Editing a minibinder against a DUF3108 protein

The site on this target, a DUF3108 domain-containing protein from Gemmatimonadetes, poses a problem of mixed chemistry. Its strands set charged side chains among small, aliphatic and aromatic ones, and the nearby loops are rich in leucine and proline. A binder has to cover nonpolar surface without stranding the neighbouring charges away from water.

Target sequence: MRLLGALLLSPLLAGLPAPPPLSAQELDAGHLYLREAGRRVGTERFRVWRTGSTVNAAASVEMVQRTAWLVRLQMDPDLLPVKYEIREGVSAIVSGERFPDRVRFHFATPEGERWKHYPVQDAAAILERGVAHHYLVLVRALRAAPDGRLRAILPLDNRTVTVRLAARTEESVSLGEESVDATRYDVEMEGARHRVWLDADDRLLRVLDAEGREALRAPAGS

Starting binder, a helical design of 63 residues: MELDPNLAEEILFFYAKFSGSDEPTDEAAEKLYQMFAKDYPDEFKTTEDVRAFVRAAIKAAKQ

Computed backbone of the complex, before any changes:
């Protein structure tokens, strides 16, 4: 049962009575239209939230003529990946788990089953090409990084990369007939720029990756 | 029933993908069981445990 967090108590002193345990705090949720070469190719519906000391993301990525991906990502308070999963239907095709010294991945693909380990110093983020909400988490982590750089795992691409926050620009994003003020973050990896647009509340408006894949936020209520 | 708010949030996200109904179907409960039972073996021993959890989570979300 969720109580309405009791009305913020009068600040009568001490403030000692803690409010009820916090429920999930939404960081973002939405629906994205996915495009390649100017054509609509799918949708991504996602939610990112914080509960106590964890940050979590869940998504469905539906592409034309492909089984939908169900994506789960659990992170610690510093956005370091703890647990990761992609499913097609009931089948987990990618699973990841963090240990003190490494992150271990299991892959169940048509080519068979395999395992891959990465040292934790390479595991500050997870990114899949074509999964747009991963860029929201990536930008938040990059802004918190002391030098604007981090090491990311690209599990399905079977490699790690250094990711850098290369630029930050204020501009507007067109969402249908509306224009929304945004901050564009240019994220550099492998010598190429990926662009991520967030609104003033750090909600994901748009992603344009270096390969020309686009995710654009659908209007509320879609 | 006391609900883990993280599990409730996550399971309802995927439940909404599998069903538009406030009453958990057998098919949706089975899919959620496959997704979550390994991570929560003490909470979810059968698909009925998942159905009961989803029902409680929907009720809590409406309050």

All structures and binding changes here are computed, and none is confirmed by measurement. Each trial edits the parent sequence, meaning the best design so far.

Trial 1 is K17H, in the binder's first helix, where the lysine rests on target S60 and forms a salt bridge with E62. For this binder, K17H is predicted to help binding. The histidine keeps S60, gives up the salt bridge and reaches target L70, while binder P5 picks up target S23. A compact ring against leucine may be worth more here than a flexible ion pair. K17H enters the parent sequence.

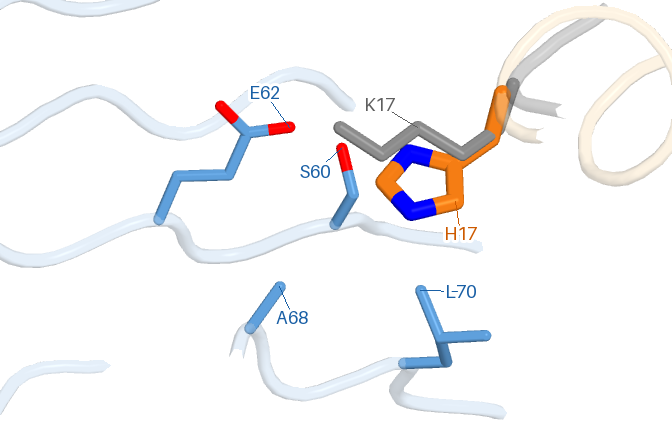
K17H, with the old side chain in gray, the new one in orange, and target S60, E62, A68 and L70 in blue. Only one of the repeated predictions is pictured each time, with dashes for its possible hydrogen bonds; only those that persist from model to model count as bonds in the text.

Trial 2 is F13L+F14Y+K31Y+F36Y. Binder F13 lies across target R45, F46, R47, A58 and A59, and binder F14 against target A58, L70 and R72. In the second helix, K31 meets target V90 and F36 meets target R72. Predicted binding, given these edits, drops sharply. No reliable pose emerges, so the loss cannot be traced to one edit, though altering adjacent phenylalanines plausibly spoils their fit on the strands.

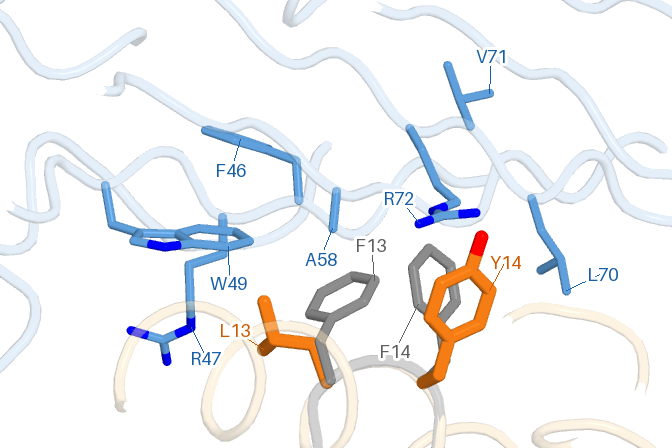
F13L and F14Y, laid onto the earlier pose, near target F46, R47, A58, L70 and R72.

Trial 3 is E9Q+F13E+F14M+K31A. It revisits binder F13, F14 and K31 and adds E9, which touches target A24 and W49 and pairs with R47. These edits severely compromise predicted affinity, and the binder cannot be placed with confidence. A carboxylate on the surface that F13 covered could be costly, but that edit is not tested alone.

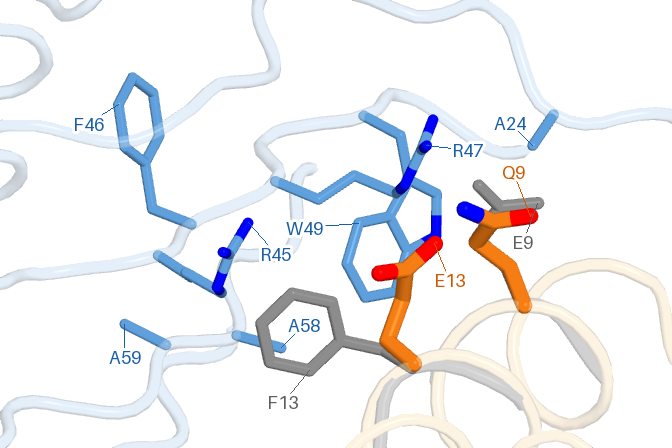
F13E and E9Q, laid onto the earlier pose, near target A24, R45, R47, W49 and A58.

Trial 4 is P5D+E9I+K38G+F53Y. Binder P5 touches target L22, S23 and T51, E9 holds its salt bridge to target R47, and binder K38 and F53 make no steady contact. Edited this way, the binder is expected to bind more strongly. The pose shifts, with D5 on target S23 and I9 against target R47 and W49. Isoleucine may suit the tryptophan ring and the arginine's aliphatic stem, although the credit belongs to the set. All four edits are carried forward.

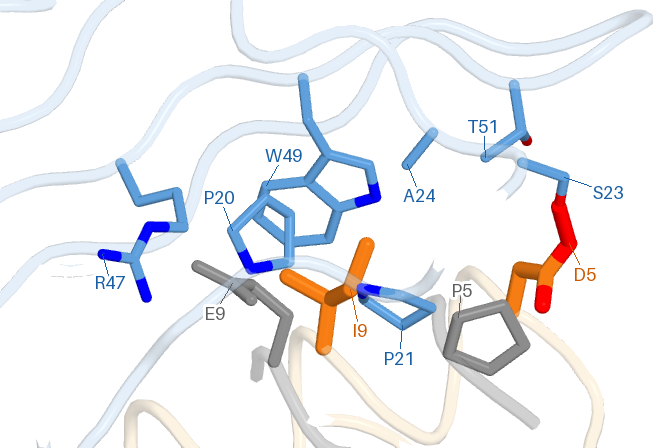
E9I and P5D beside target S23, A24, R47, W49 and T51.

Trial 5 models D5S, replacing the aspartate that rests on target S23, and it appears to leave predicted binding about unchanged. Serine keeps that contact and adds a hydrogen bond to the S23 backbone, which perhaps only replaces one to water. The parent sequence keeps D5.

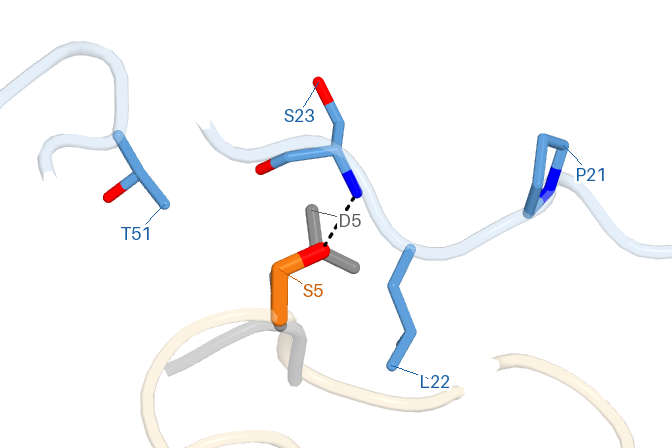
D5S beside target P21, L22, S23 and T51.

Trial 6 is M35Y, at a second-helix methionine lying against target L70 and R87. For this binder, M35Y is predicted to hinder binding. Tyrosine retains both partners, touches target R72 and makes a backbone hydrogen bond with R87, but binder F36 loses its contact with R72. The rigid ring may crowd its neighbour where methionine can bend to fit. M35 stays.

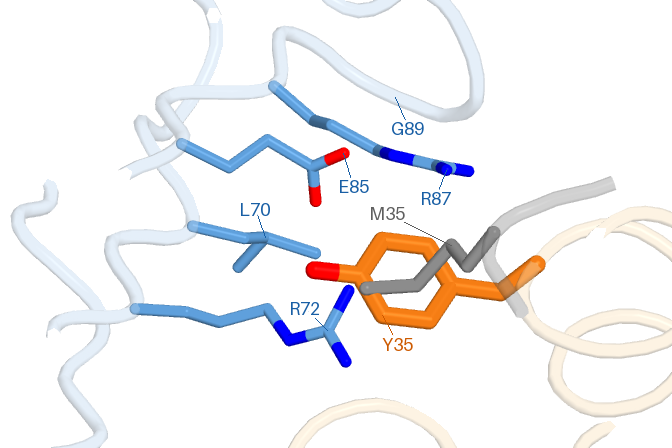
M35Y among target L70, R72, E85 and R87.

Trial 7 is D5E+E10D+F14Y+M35Y. Binder E10 touches target W49 and forms a salt bridge with R72. Binder D5 sits on target S23, and binder F14 and M35 share target L70. Computed binding, given these edits, drops steeply, leaving no trustworthy pose. M35Y is already unfavourable alone, and a shorter acid at position 10 or a hydroxyl at 14 may add to the cost.

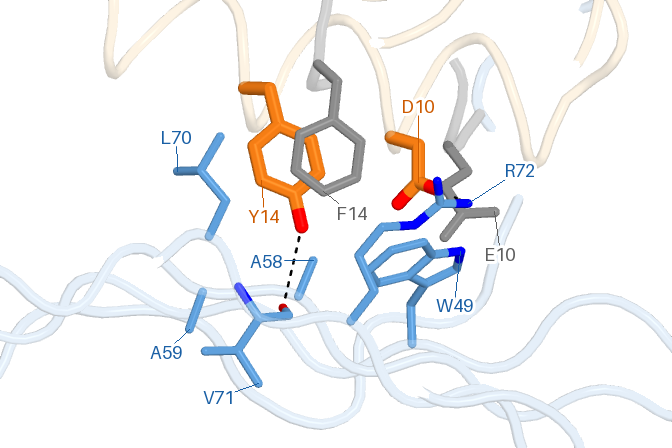
F14Y and E10D with target W49, A58, L70 and R72.

Trial 8 is D5P+N6E+H17E+A61M. Binder N6 hydrogen-bonds to target W49, T51, T54 and N56. On the binder, D5 touches target S23, H17 touches target S60 and L70, and A61 has no steady partner. The combination greatly compromises predicted affinity. E6 still finds hydrogen bonds, to target T54, N56 and Q74, but P5 only grazes the target, M61 makes no steady contact, and M35 loses target L70. E17 pairs with target R45 and bonds to S60, yet sits close to the like charge of target E62. That repulsion and the rearranged bonds at position 6 are both plausible causes.

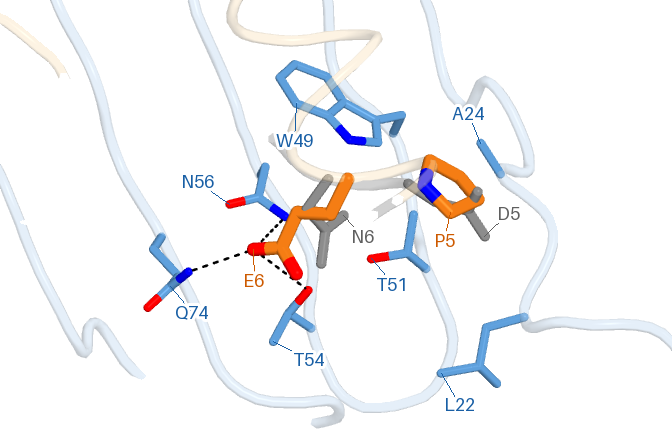
N6E and D5P near target L22, W49, T51, T54, N56 and Q74.

Trial 9 is A28V+R51K, in the binder's second and third helices, where neither residue steadily touches the target. With these edits, the binder is expected to bind more strongly. The new side chains also lack steady contacts, though binder M35 gains a backbone hydrogen bond with target R72. Direct contacts do not explain the gain, which might reflect a small adjustment of the helices. Both edits join the parent sequence.

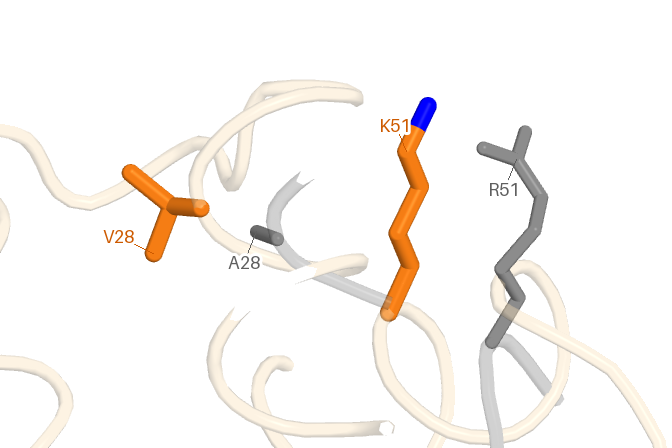
A28V and R51K, with no target residue close enough to draw.

Trial 10 is D5P alone. The aspartate now touches target L22 and S23 and hydrogen-bonds to the S23 backbone. As modelled, the edit appears to leave binding essentially unaffected. The pose shifts and proline keeps only L22, which suggests that the hydrogen bond is dispensable and that the gain in trial 4 may owe little to P5D. D5 is retained.

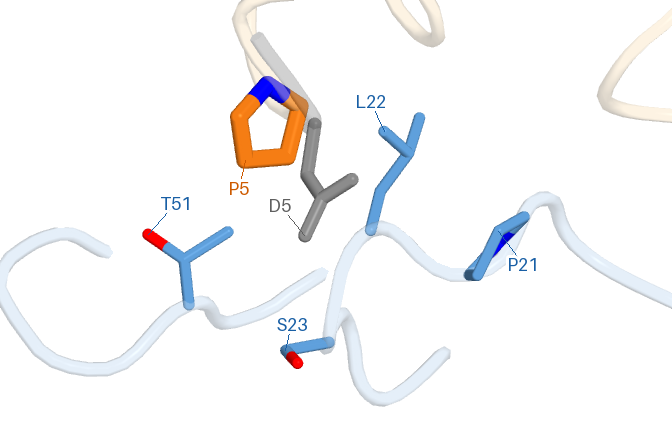
D5P beside target P21, L22, S23 and T51.

Trial 11 is D22E, at a binder loop residue that touches and hydrogen-bonds to target S10. For this binder, D22E is predicted to be roughly binding-neutral. The longer acid loses S10 and merely brushes target G5 and L8, so this loop contact probably contributes little. The edit is not kept.

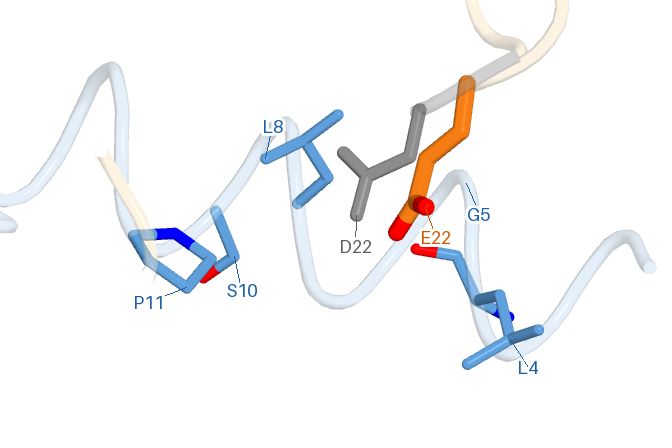
D22E near target G5, L8 and S10.

Trial 12 is F14N, at the ring that lies against target A58, L70 and R72. Predicted binding, given F14N, drops sharply, and no dependable pose remains. Here the loss belongs to a single edit. A small polar amide probably cannot cover the nonpolar patch formed by the alanine, the leucine and the arginine's stem.

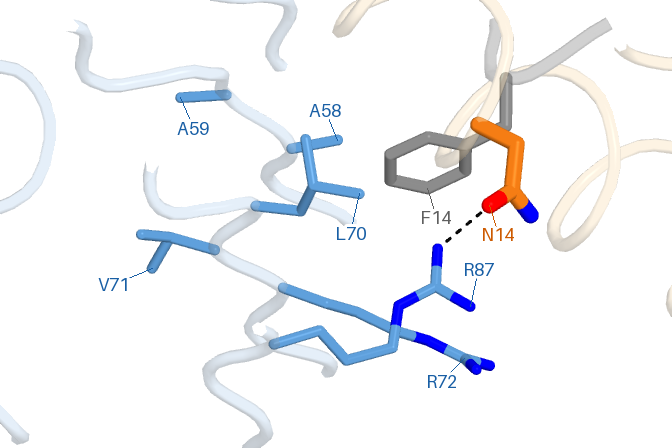
F14N with target A58, L70, V71 and R72.

Trial 13 is H17N+F18L+A60L+A61I. Binder H17 and F18 both touch target L70, and H17 also meets target S60. In the third helix, A60 rests on target P19 and L22, while A61 grazes target L8 and L22. These edits heavily compromise predicted affinity. In a shifted pose, L60 meets target P21 and L22 and I61 meets target L8, but N17 barely reaches the target and L18 has no steady contact. The new loop contacts seem not to repay the lost packing on L70.

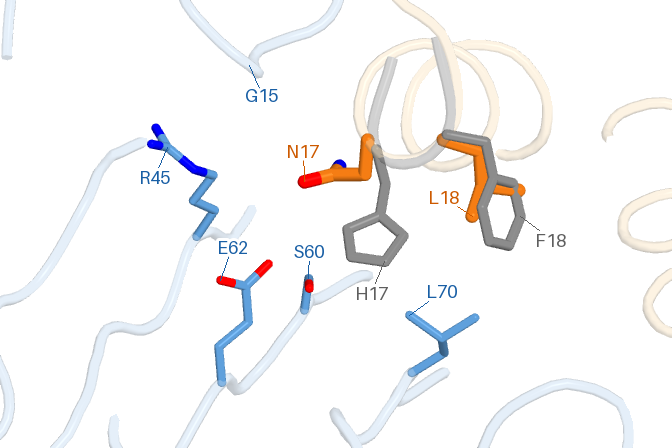
H17N and F18L near target R45, S60, E62 and L70.

Trial 14 is D5V+N6Y+F13I+Q63F. On the binder, D5 touches target L22 and S23, N6 holds its hydrogen-bond network, F13 spans the strands, and Q63 rests on target P21. So edited, the binder is expected to bind far less strongly. Its placement is too uncertain to read contacts. Since position 5 tolerates other residues, N6Y and F13I are plausible suspects, though neither is isolated.

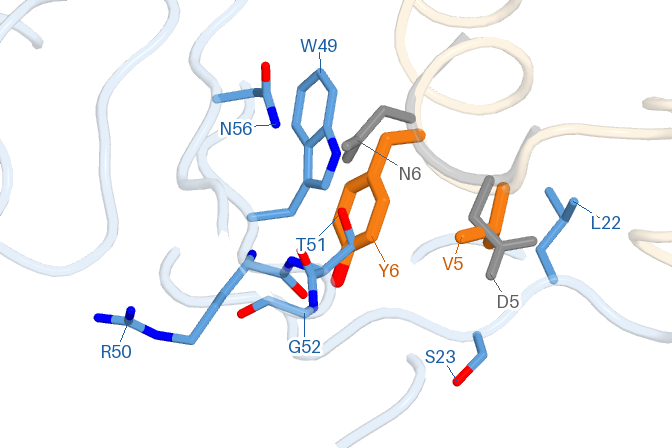
N6Y and D5V, laid onto the earlier pose, near target L22, S23, W49, T51 and N56.

Trial 15 models K59A, trimming a third-helix lysine that lies on target A18 and P19, and it appears to leave computed binding much the same. Alanine still touches P19, so the rest of the lysine probably adds little. The parent sequence keeps K59.

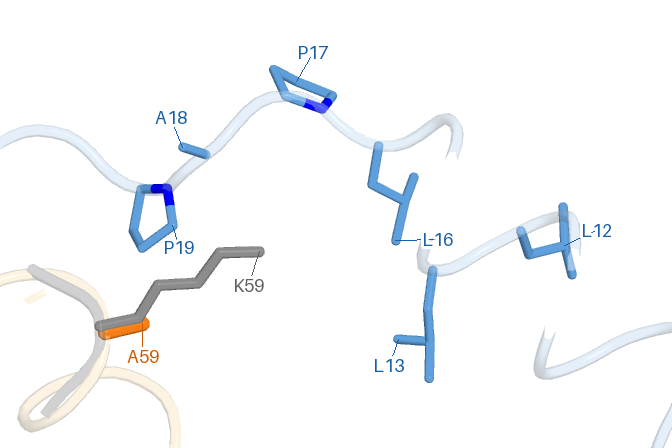
K59A beside target L16, A18 and P19.

Trial 16 is K31F+Q34E+Y40Q+R55V. Binder K31 and Q34 touch target V90, binder R55 touches target L13, and Y40, in a binder loop, has no steady target contact. For this binder, the set is predicted to hinder binding severely. There is no credible pose to explain why, and disturbance of the binder's own fold is one possibility.

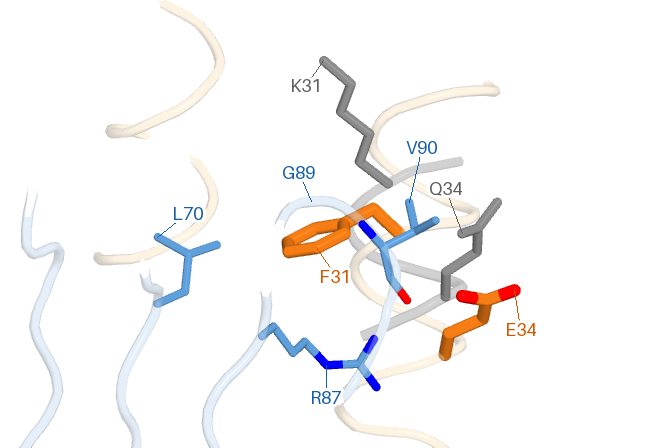
K31F and Q34E with target L70, R87, G89 and V90.

Trial 17 is F14L+Q63N, changing the ring on target A58, L70 and R72 and the terminal glutamine on target P21. Modelled binding, given this pair, drops a long way. L14 reaches only target L70, and N63 moves to target P19. Binder M35 trades target L70 for V90 and loses its backbone bond with target R72, while binder D39 loses its salt bridge to that arginine. Although Q63N could contribute, this suggests that the phenyl ring helps position R72 for other partners.

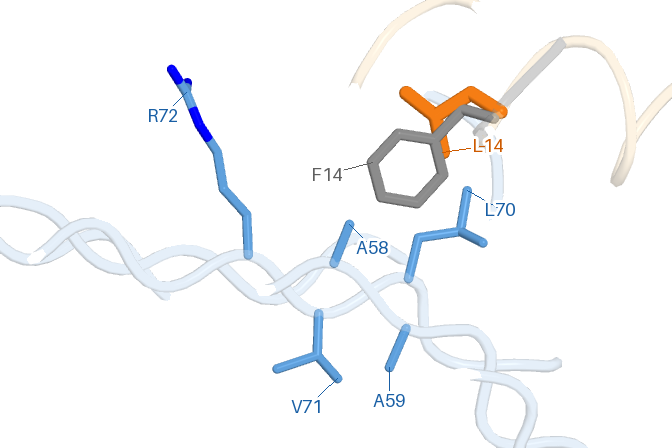
F14L with target A58, L70, V71 and R72.

Trial 18 is F14V+Q34K+A57V+K62R. Besides the same ring, it changes binder Q34 on target V90, binder K62 on target L8, and binder A57, which grazes target L22. These edits greatly compromise predicted affinity. The pose shifts, V14 touches only target L70, and the other new residues make no steady contact. Binder F13, H17 and F18 gain contacts, but M35 and D39 again lose their bonds to target R72. The resemblance to trial 17 points toward position 14 without proving it.

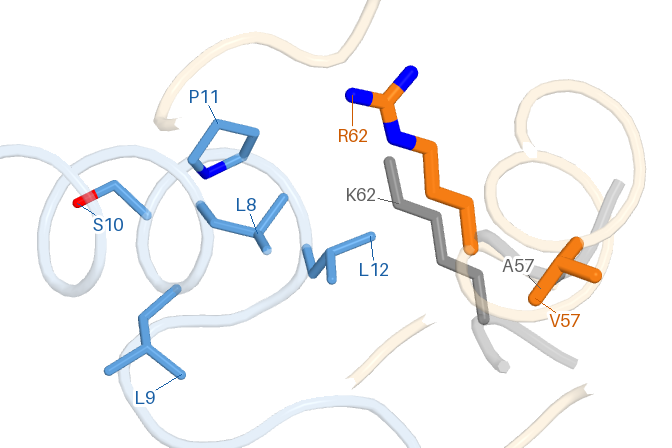
K62R and A57V with target L8, L9, S10, P11 and L12.

The best design is the parent sequence from trial 9, carrying P5D+E9I+K17H+A28V+K38G+R51K+F53Y. It is predicted to bind far better than the start, and its interface is modelled with confidence.

Final sequence: MELDDNLAIEILFFYAHFSGSDEPTDEVAEKLYQMFAGDYPDEFKTTEDVKAYVRAAIKAAKQ

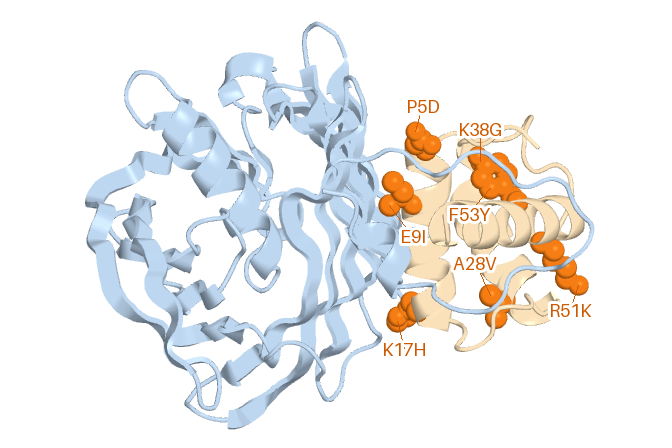
The final complex, with the target in pale blue, the binder in pale orange, and side chains that differ from the start as orange spheres.

The predictions favor a binder that lays first-helix rings across the target's strands. Phenylalanine at binder position 14, against target A58, L70 and R72, has the strongest support: asparagine alone is very costly, and every combination containing tyrosine, methionine, leucine or valine there also fares badly. Binder F13 and F18 extend this surface, though they are changed only alongside other edits. Histidine is preferred to lysine at 17 and methionine to tyrosine at 35, and isoleucine at 9, against target W49, belongs to a favourable set.

Around that core, the favoured design keeps binder N6 hydrogen-bonded to target W49, T51, T54 and N56, and binder acids E10 and D39 paired with target R72. Binder positions 5, 22 and 59, which face target loops, tolerate the single edits tried, and positions without steady contacts can still matter. The predictions argue against shrinking the central rings or making them polar, against disturbing the partners of target R72, and, more tentatively, against placing an acid beside target E62.